# Side-chain changes in a minibinder against a Pseudomonas response regulatory protein

The target is a response regulatory domain-containing protein from Pseudomonas; the sequence used here may be one domain of it.

Target sequence: MDVHDAETSQRYPPIALVAEDEVMLRELMIDVLQNEGFEVAAFGTADEALNFLEGKALLVSVVVSNVRMPGHINGIDLAHIVSKRWPFLPIVLMSGYTGLEIQLPKDVPFLRKPWTIDQLATAVKEMRR

Starting minibinder, 63 residues: PNLSFVVDPEKDENGNEVERVTLKVKKDGKPYSGTFIVDKDGKVTPKDADPEAIKQFKRIFLQ

In silico complex, binder last:
């Protein structure tokens, strides 16, 4: 039975990887995504998110990252790295009300803050692998 | 919860698209709230907003 289940190979909830430096927003994202059935790995920097991917990328169903965060890399850097190293792994970028005209990667879905709970949930569910 | 917000699309008095954001935050156990109008250019106009809610809105949503 389980050998023939082609729609999923996972025995555990899919992982949503979150990179968001603002603590209250990060906590809200965890709650929303857990309610949608994800296990959530959440970090305050893109550097930490990348480090998680180095060991566990095959377990991750979707990445959601803020564009601007402290650290050595930002969310745009993370999106470029993911597209090169894990092209099967979808990523959604988030940005606030300012700076929206910066050089965003083409074909990377974008979620403008503030997003509604439904917008976050829909974006992640539609993108997941 | 320490953060909740509601985003409502609406039109201003000139018919332009804007968003009304109602923000509630709790910091150090104290509640703060505010309503904010954000236009298509990202300009934020606080309405009936606690000064702390204005500070938190900028920190959470303008980056």
């Amino acid at each position: 039975m389980d050998v023939h289940d082609a729609e999923t190979s996972q025995r555990y909830p899919p992982i949503a990887l979150v990179a968001e430096d603002e603590v209250m927003l990060r906590e809200l994202m965890i709650d929303v995504l857990q309610n949608e059935g994800f296990e959530v790995a959440a970090f305050g920097t893109a550097d930490e998110a990348l480090n998680f991917l180095e060991g566990k990328a095959l377990l991750v169903s979707v990445v959601v990252s803020n564009v601007r965060m402290p650290g050595h890399i930002n969310g745009i850097d993370l999106a470029h790295i993911v597209s090169k190293r894990w092209p099967f792994l979808p990523i959604v970028l988030m940005s606030g009300y300012t700076g929206l005209e910066i050089q965003l990667p083409k074909d990377v879905p974008f979620l403008r803050k503030p997003w509604t709970i439904d917008q976050l949930a829909t974006a992640v569910k539609e993108m997941r692998r | 919860p320490n953060l909740s917000f509601v985003v409502d699309p609406e039109k201003d008095e000139n018919g332009n698209e804007v968003e009304r954001v109602t923000l509630k935050v709790k910091k150090d156990g104290k509640p703060y709230s505010g309503t904010f109008i954000v236009d298509k250019d990202g300009k934020v106009t606080p309405k009936d907003a606690d000064p702390e809610a204005i500070k938190q809105f900028k920190r959470i949503f303008l980056q």

The target's site includes a hydrophobic helical patch (Met24, Leu25, Leu28) beside Glu22, a loop from Gly96 to Gly99, and another from Lys113 to Thr116, with Asn66 and Arg68 nearby. All structures and binding outcomes here are computed, not measured.

Each trial changes binder residues in the working design, the best so far, and is compared with it.

## Trial 1: Phe5 to Tyr

Changing Phe5 to Tyr is predicted to be strongly advantageous. In the binder's first strand, Phe5 lies against target Leu28, Pro114 and Trp115. Tyrosine keeps the ring against Leu28 and Pro114 and hydrogen-bonds to the Trp115 backbone. The likely benefit is a hydroxyl that finds a polar partner within a hydrophobic patch. Binder Val25 also reaches target Met24. Tyr5 is carried forward.

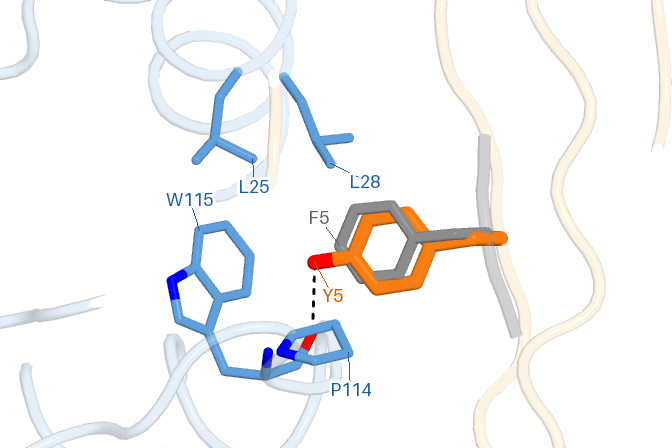
Phe5 to Tyr near target Leu25, Leu28, Pro114 and Trp115, with the old side chain gray, the new one orange and target residues blue. The close-ups each come from a single predicted structure, whose polar contacts are dashed; the description keeps to bonds found in a majority of the models.

## Trial 2: Leu3 to His, Leu62 to Phe

With Leu3 changed to His and Leu62 to Phe, predicted binding is much weaker. The model cannot place this variant reliably, so its contacts are unknown. In the working design, strand residue Leu3 covers target Met24 and Leu25, and loop residue Leu62 meets Tyr97 and Thr98. Polar histidine may suit the helical patch poorly, but the changes are not separated. Neither is kept.

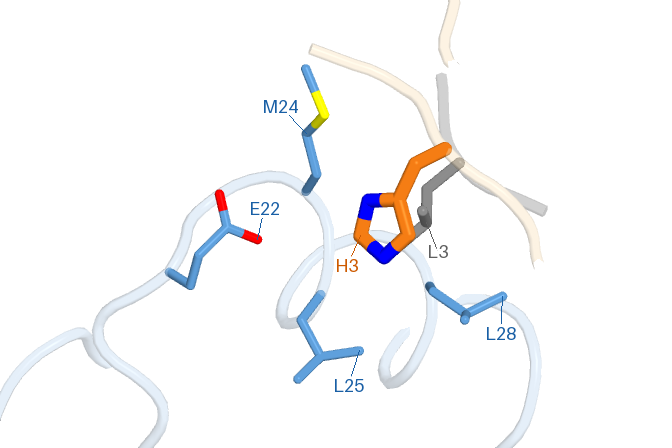
Leu3 to His, laid onto the earlier design's pose, with target Glu22, Met24, Leu25 and Leu28.

## Trial 3: Leu3 to Met, Tyr5 to Ile, Leu62 to Tyr

Changing Leu3 to Met, Tyr5 to Ile and Leu62 to Tyr scores far below the working design. Again no dependable binding arrangement emerges. Isoleucine has neither the ring nor the hydroxyl that Tyr5 offers the target's Pro114 and Trp115, a plausible cause among the three. All are dropped.

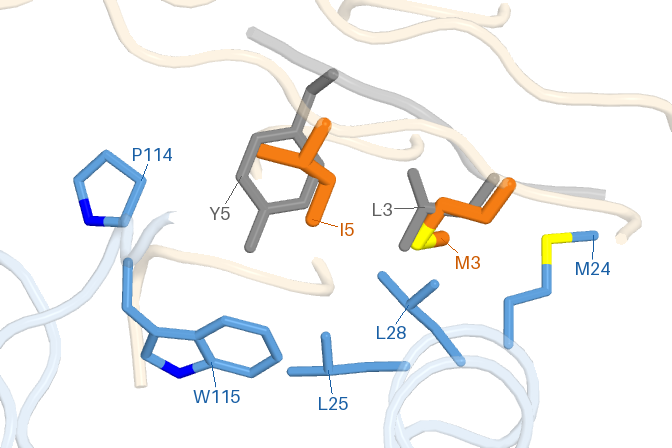
Leu3 to Met and Tyr5 to Ile, with target Met24, Leu25, Leu28, Pro114 and Trp115.

## Trial 4: Ile60 to Met, Gln63 to Asn

The pair Ile60 to Met and Gln63 to Asn comes out ahead in the prediction. In the binder's helix, Met60 retains isoleucine's contacts with target Glu22 and Leu25 and adds a backbone hydrogen bond to Lys113. At the C-terminus, Gln63's backbone bonds to target Asn66 and Lys113 give way to Asn63 resting against Arg68 and bonding to the Gly96 backbone. Binder Gln56 gains a hydrogen bond to target Glu22.

A flexible methionine and a shorter amide may let this end settle better, though neither can be credited alone. Both are carried forward.

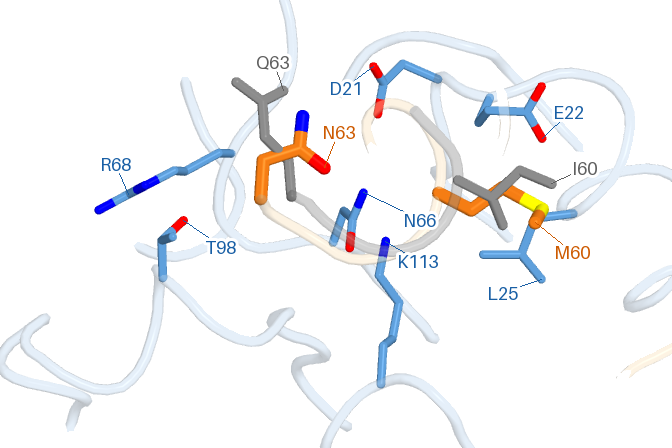
Gln63 to Asn and Ile60 to Met, with target residues including Glu22, Leu25, Asn66, Arg68 and Lys113.

## Trial 5: Asn2 to Thr, Val38 to Leu, Phe61 to Tyr

Changing Asn2 to Thr, Val38 to Leu and Phe61 to Tyr is predicted to be very damaging. Position 2 only grazes the target either way. In the third strand, position 38 trades target Tyr97 for Pro114. Helix residue 61 keeps its ring contacts but loses its backbone bond with Tyr97, and binder Glu19 and Phe57 also let go of that tyrosine. A loosened hold on Tyr97 may explain the result. Nothing is kept.

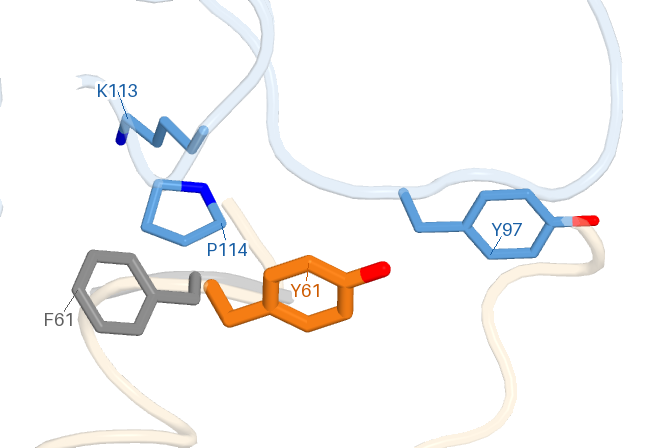
Phe61 to Tyr, with target Tyr97, Lys113 and Pro114.

## Trial 6: Tyr5 to Phe, Glu19 to Thr, Phe61 to Leu

Predicted affinity is far lower with Tyr5 changed to Phe, Glu19 to Thr and Phe61 to Leu. The binder's placement is uncertain. The first change reverses trial 1, while the others shorten side chains that meet target Tyr97, so both sides of the interface may suffer. The working design stands.

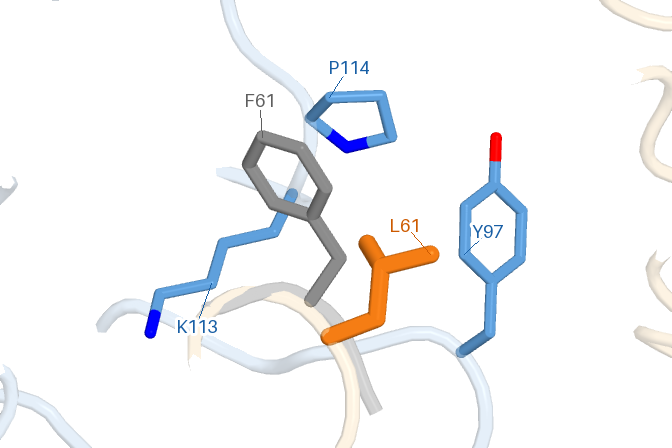
Phe61 to Leu, with target Tyr97, Lys113 and Pro114.

## Trial 7: Val7 to Ile, Val25 to Tyr, Leu62 to Phe

Together, Val7 to Ile, Val25 to Tyr and Leu62 to Phe score above the working design. In the first strand, Ile7 extends valine's contact with target Pro114 to Trp115. In the second, Tyr25 meets target Met24 as valine did. Phe62 adds Thr98 to leucine's packing with Tyr97, and gains a backbone-to-backbone bond with Thr98.

Larger side chains probably cover the surface more fully, though their shares are unknown. Phe62 also appeared in trial 2, which casts more suspicion on His3 there. All three changes are carried forward.

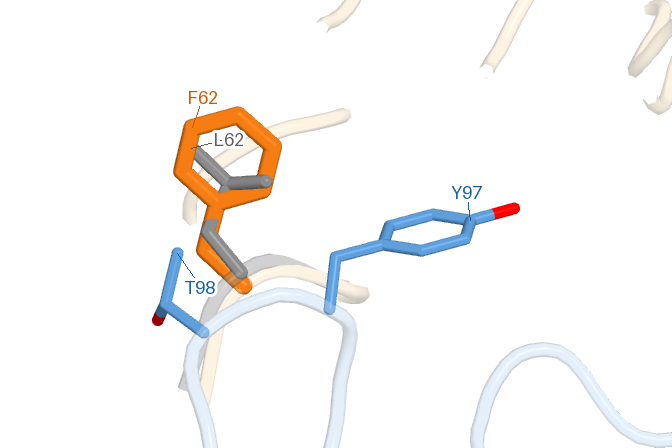
Leu62 to Phe, with target Tyr97 and Thr98.

## Trial 8: Asn63 to Glu

Asn63 to Glu is predicted to be tolerated, scoring about level. Asparagine's contact with target Arg68 and backbone bonds to Gly96 and Lys113 are replaced by glancing contact with Asn66 and Arg68. Binder Phe57 also leaves target Tyr97. The contacts do not explain why so little changes, though an acid near arginine might compensate. Asn63 stays.

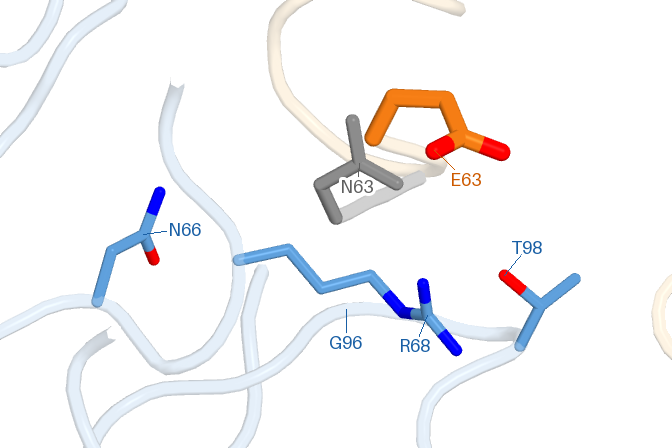
Asn63 to Glu, with target Asn66, Arg68, Gly96 and Thr98.

## Trial 9: Leu3 to Phe, Val38 to His, Phe62 to Leu

The variant with Leu3 to Phe, Val38 to His and Phe62 to Leu comes out far behind in the prediction. Phe3 meets target Met24 and Leu28 as leucine did. His38, however, leaves target Tyr97, and Leu62 only brushes it while losing Thr98. Binder Glu19 and Phe61 lose their hydrogen bonds with Tyr97. As in trial 5, a larger residue 38 may crowd that region. The changes are discarded.

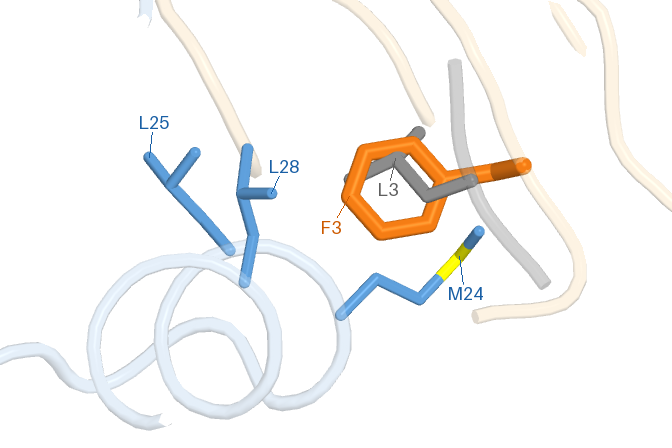
Leu3 to Phe, with target Met24, Leu25 and Leu28.

## Trial 10: Tyr25 to Trp, Gln56 to His

Changing Tyr25 to Trp and Gln56 to His makes predicted binding much weaker. Trp25 still meets target Met24. In the helix, His56 turns to Met24 too, giving up glutamine's hydrogen bond to Glu22, and binder Asn63 leaves target Arg68. The lost bond or crowding around Met24 could be responsible. Neither change is kept.

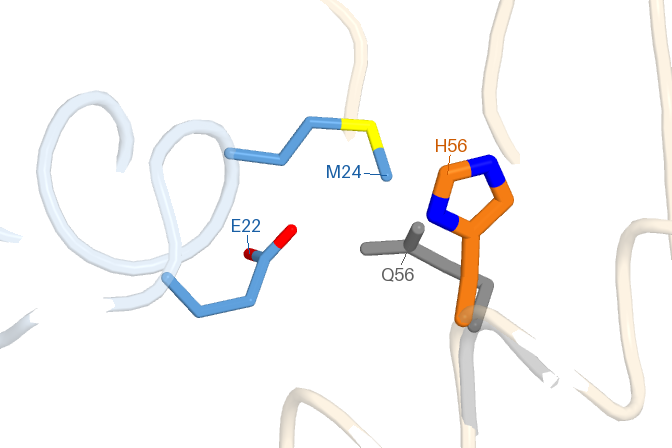
Gln56 to His, with target Glu22 and Met24.

## Trial 11: Leu3 to Asp, Phe62 to Tyr

Leu3 to Asp with Phe62 to Tyr scores far below the working design. Asp3 keeps target Met24 but loses Leu28, and puts a charge against a hydrophobic patch, which is probably costly. Tyr62 retains target Tyr97 but holds Thr98 less fully, and binder Glu19 loses its bond to Tyr97. Both changes are dropped.

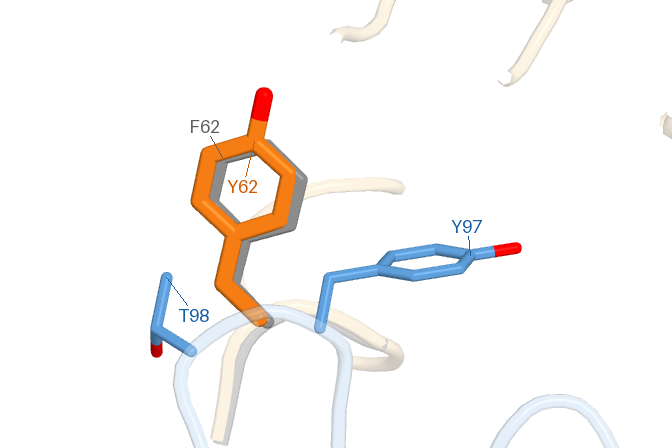
Phe62 to Tyr, with target Tyr97 and Thr98.

## Trial 12: Tyr5 to Leu, Phe61 to Met, Asn63 to Trp

Changing Tyr5 to Leu, Phe61 to Met and Asn63 to Trp is predicted to be severely damaging. The model settles on no trustworthy complex. Both rings that flank target Pro114 are removed, and a bulky group replaces the small amide beside Arg68; any of these could contribute. None is kept.

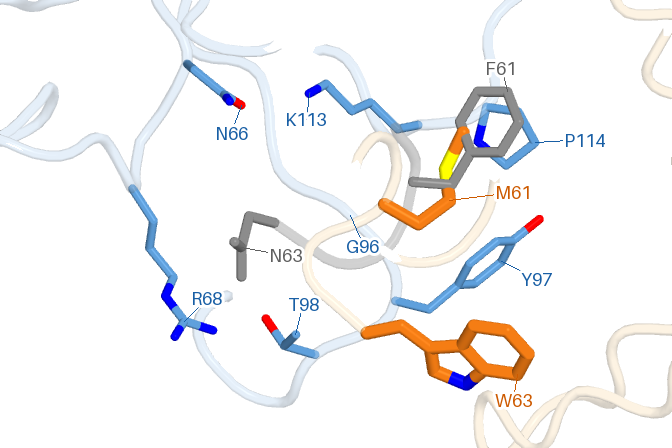
Phe61 to Met and Asn63 to Trp, with target residues including Arg68, Gly96, Tyr97 and Pro114.

## Trial 13: Glu19 to Trp, Val38 to Met, Phe62 to Gln

With Glu19 changed to Trp, Val38 to Met and Phe62 to Gln, predicted affinity is much lower. All three original residues touch target Tyr97. Trp19 and Gln62 find no lasting partner, Met38 shifts to target Pro114, and binder Phe57 and Phe61 lose Tyr97 as well. New hydrogen bonds from binder Asn63 to target Asp21 and Lys113 apparently cannot compensate. The working design stands.

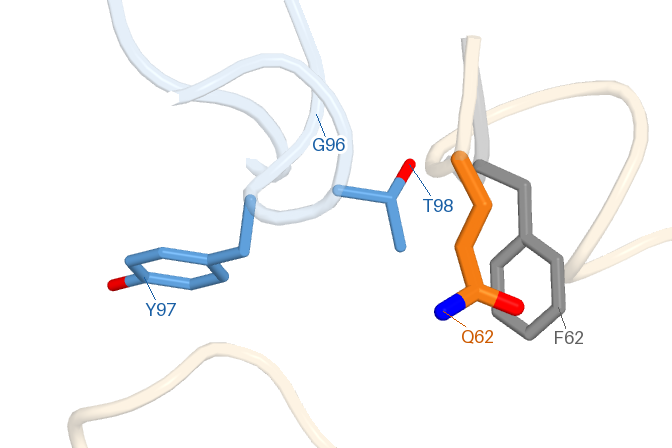
Phe62 to Gln, with target Gly96, Tyr97 and Thr98.

## Trial 14: Phe61 to Val, Phe62 to Asn

Phe61 to Val with Phe62 to Asn comes out behind in the prediction. Val61 keeps target Pro114 but loses Tyr97, and Asn62 merely skims Thr98. The smaller side chains probably leave Tyr97 uncovered. Binder Pro1 gains contact with target Leu28 and Asp31, perhaps softening the loss. Both phenylalanines stay.

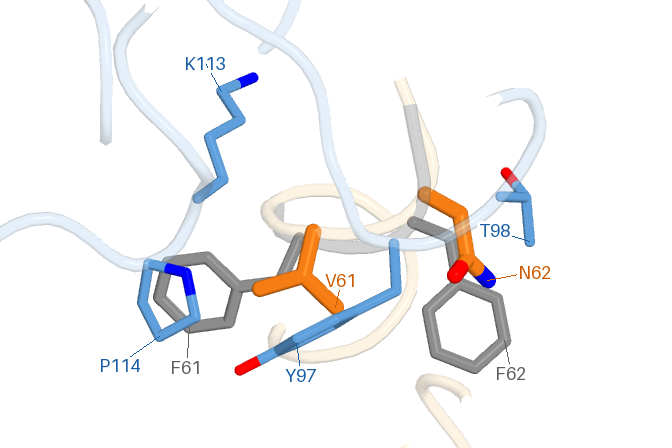
Phe61 to Val and Phe62 to Asn, with target Tyr97, Thr98, Lys113 and Pro114.

## Trial 15: Gln56 to Met, Phe61 to Ile, Asn63 to Tyr

Predicted binding is far weaker after changing Gln56 to Met, Phe61 to Ile and Asn63 to Tyr. Met56 touches target Glu22 and Met24 but lacks glutamine's hydrogen bond. Ile61 and Tyr63 keep their packing partners yet lose the backbone bonds with target Tyr97 and Gly96, respectively. Nonpolar contact seems not to replace these bonds. Nothing is carried forward.

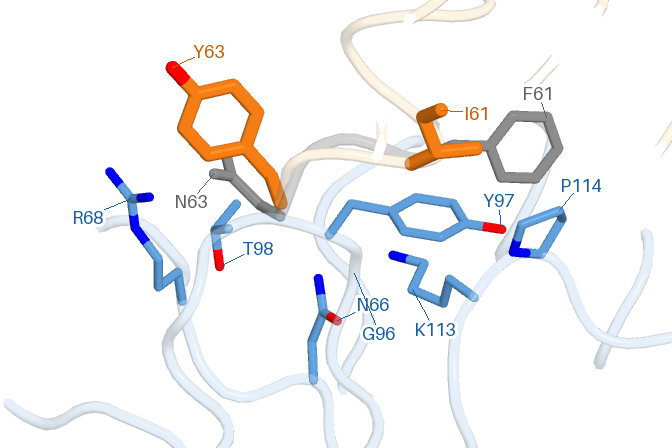
Asn63 to Tyr and Phe61 to Ile, with target residues including Arg68, Gly96, Tyr97 and Pro114.

## Trial 16: Lys26 to Arg, Asn63 to Asp

Lys26 to Arg with Asn63 to Asp leaves predicted affinity about unchanged. Strand position 26 hardly reaches target Met24 with either residue. Asp63 keeps only faint contact with target Arg68, and binder Phe62 loses its backbone bonds to Thr98. As in trial 8, the terminal hydrogen bonds appear dispensable when residue 63 is acidic. Neither change is adopted.

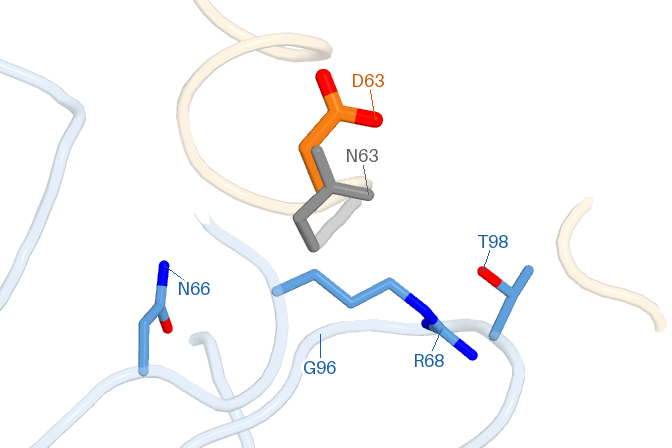
Asn63 to Asp, with target Asn66, Arg68, Gly96 and Thr98.

## Trial 17: Tyr5 to Thr

Tyr5 to Thr scores far below the working design. Contacts with target Leu28 and Pro114 and the bond to the Trp115 backbone all disappear. Threonine has a hydroxyl but is probably too short to deliver it, and has no ring to fill the space. Tyr5 stays.

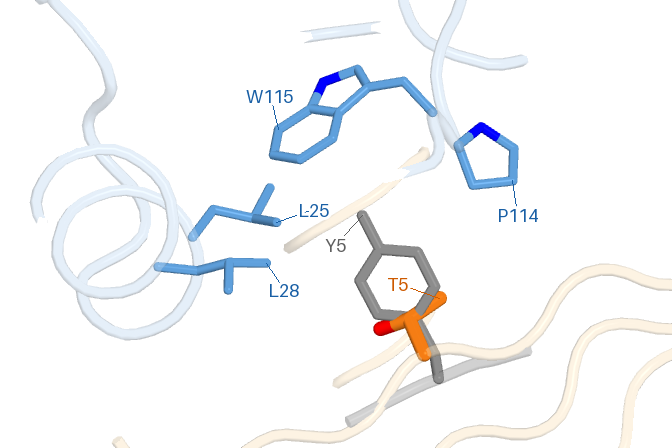
Tyr5 to Thr, with target Leu25, Leu28, Pro114 and Trp115.

## The final design

The best design comes from trial 7 and carries Phe5 to Tyr, Val7 to Ile, Val25 to Tyr, Ile60 to Met, Leu62 to Phe and Gln63 to Asn. Its predicted binding is far stronger than the starting design's, and its interface is modelled with confidence.

Final sequence: PNLSYVIDPEKDENGNEVERVTLKYKKDGKPYSGTFIVDKDGKVTPKDADPEAIKQFKRMFFN

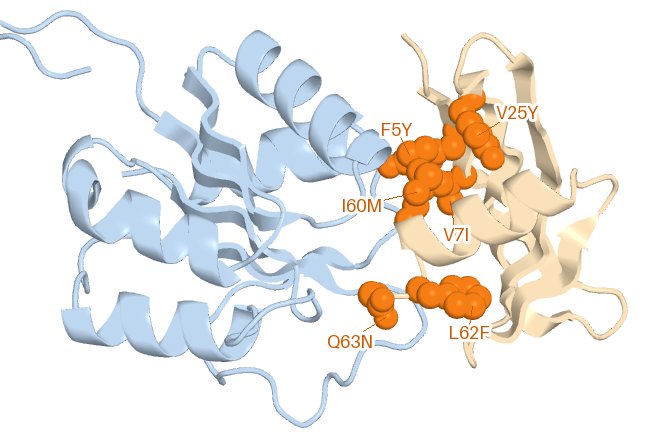
The whole final complex, with the target pale blue, the binder pale orange and side chains that differ from the start as orange spheres.

## What this target wants from a binder

The predictions most clearly favor tyrosine at binder position 5, with its ring against target Leu28 and Pro114 and its hydroxyl reaching the Trp115 backbone. Single changes support this over both phenylalanine and threonine.

Most other preferences rest on combined changes and are less certain. Around target Tyr97, the predictions favor a hydrogen-bonding Glu19, a small Val38 and phenylalanines at 61 and 62, alongside Phe57. They favor binder Leu3 and Tyr25 on the Met24 patch, Ile7 against Pro114 and Trp115, and an amide at 56 with a flexible Met60 beside target Glu22. Position 63 accepts asparagine or an acid.

The predictions argue against polar or charged residues at binder position 3, larger ones at 38, losing the hydrogen bond at 56, and replacing the rings at 5, 61 or 62 with nonaromatic side chains.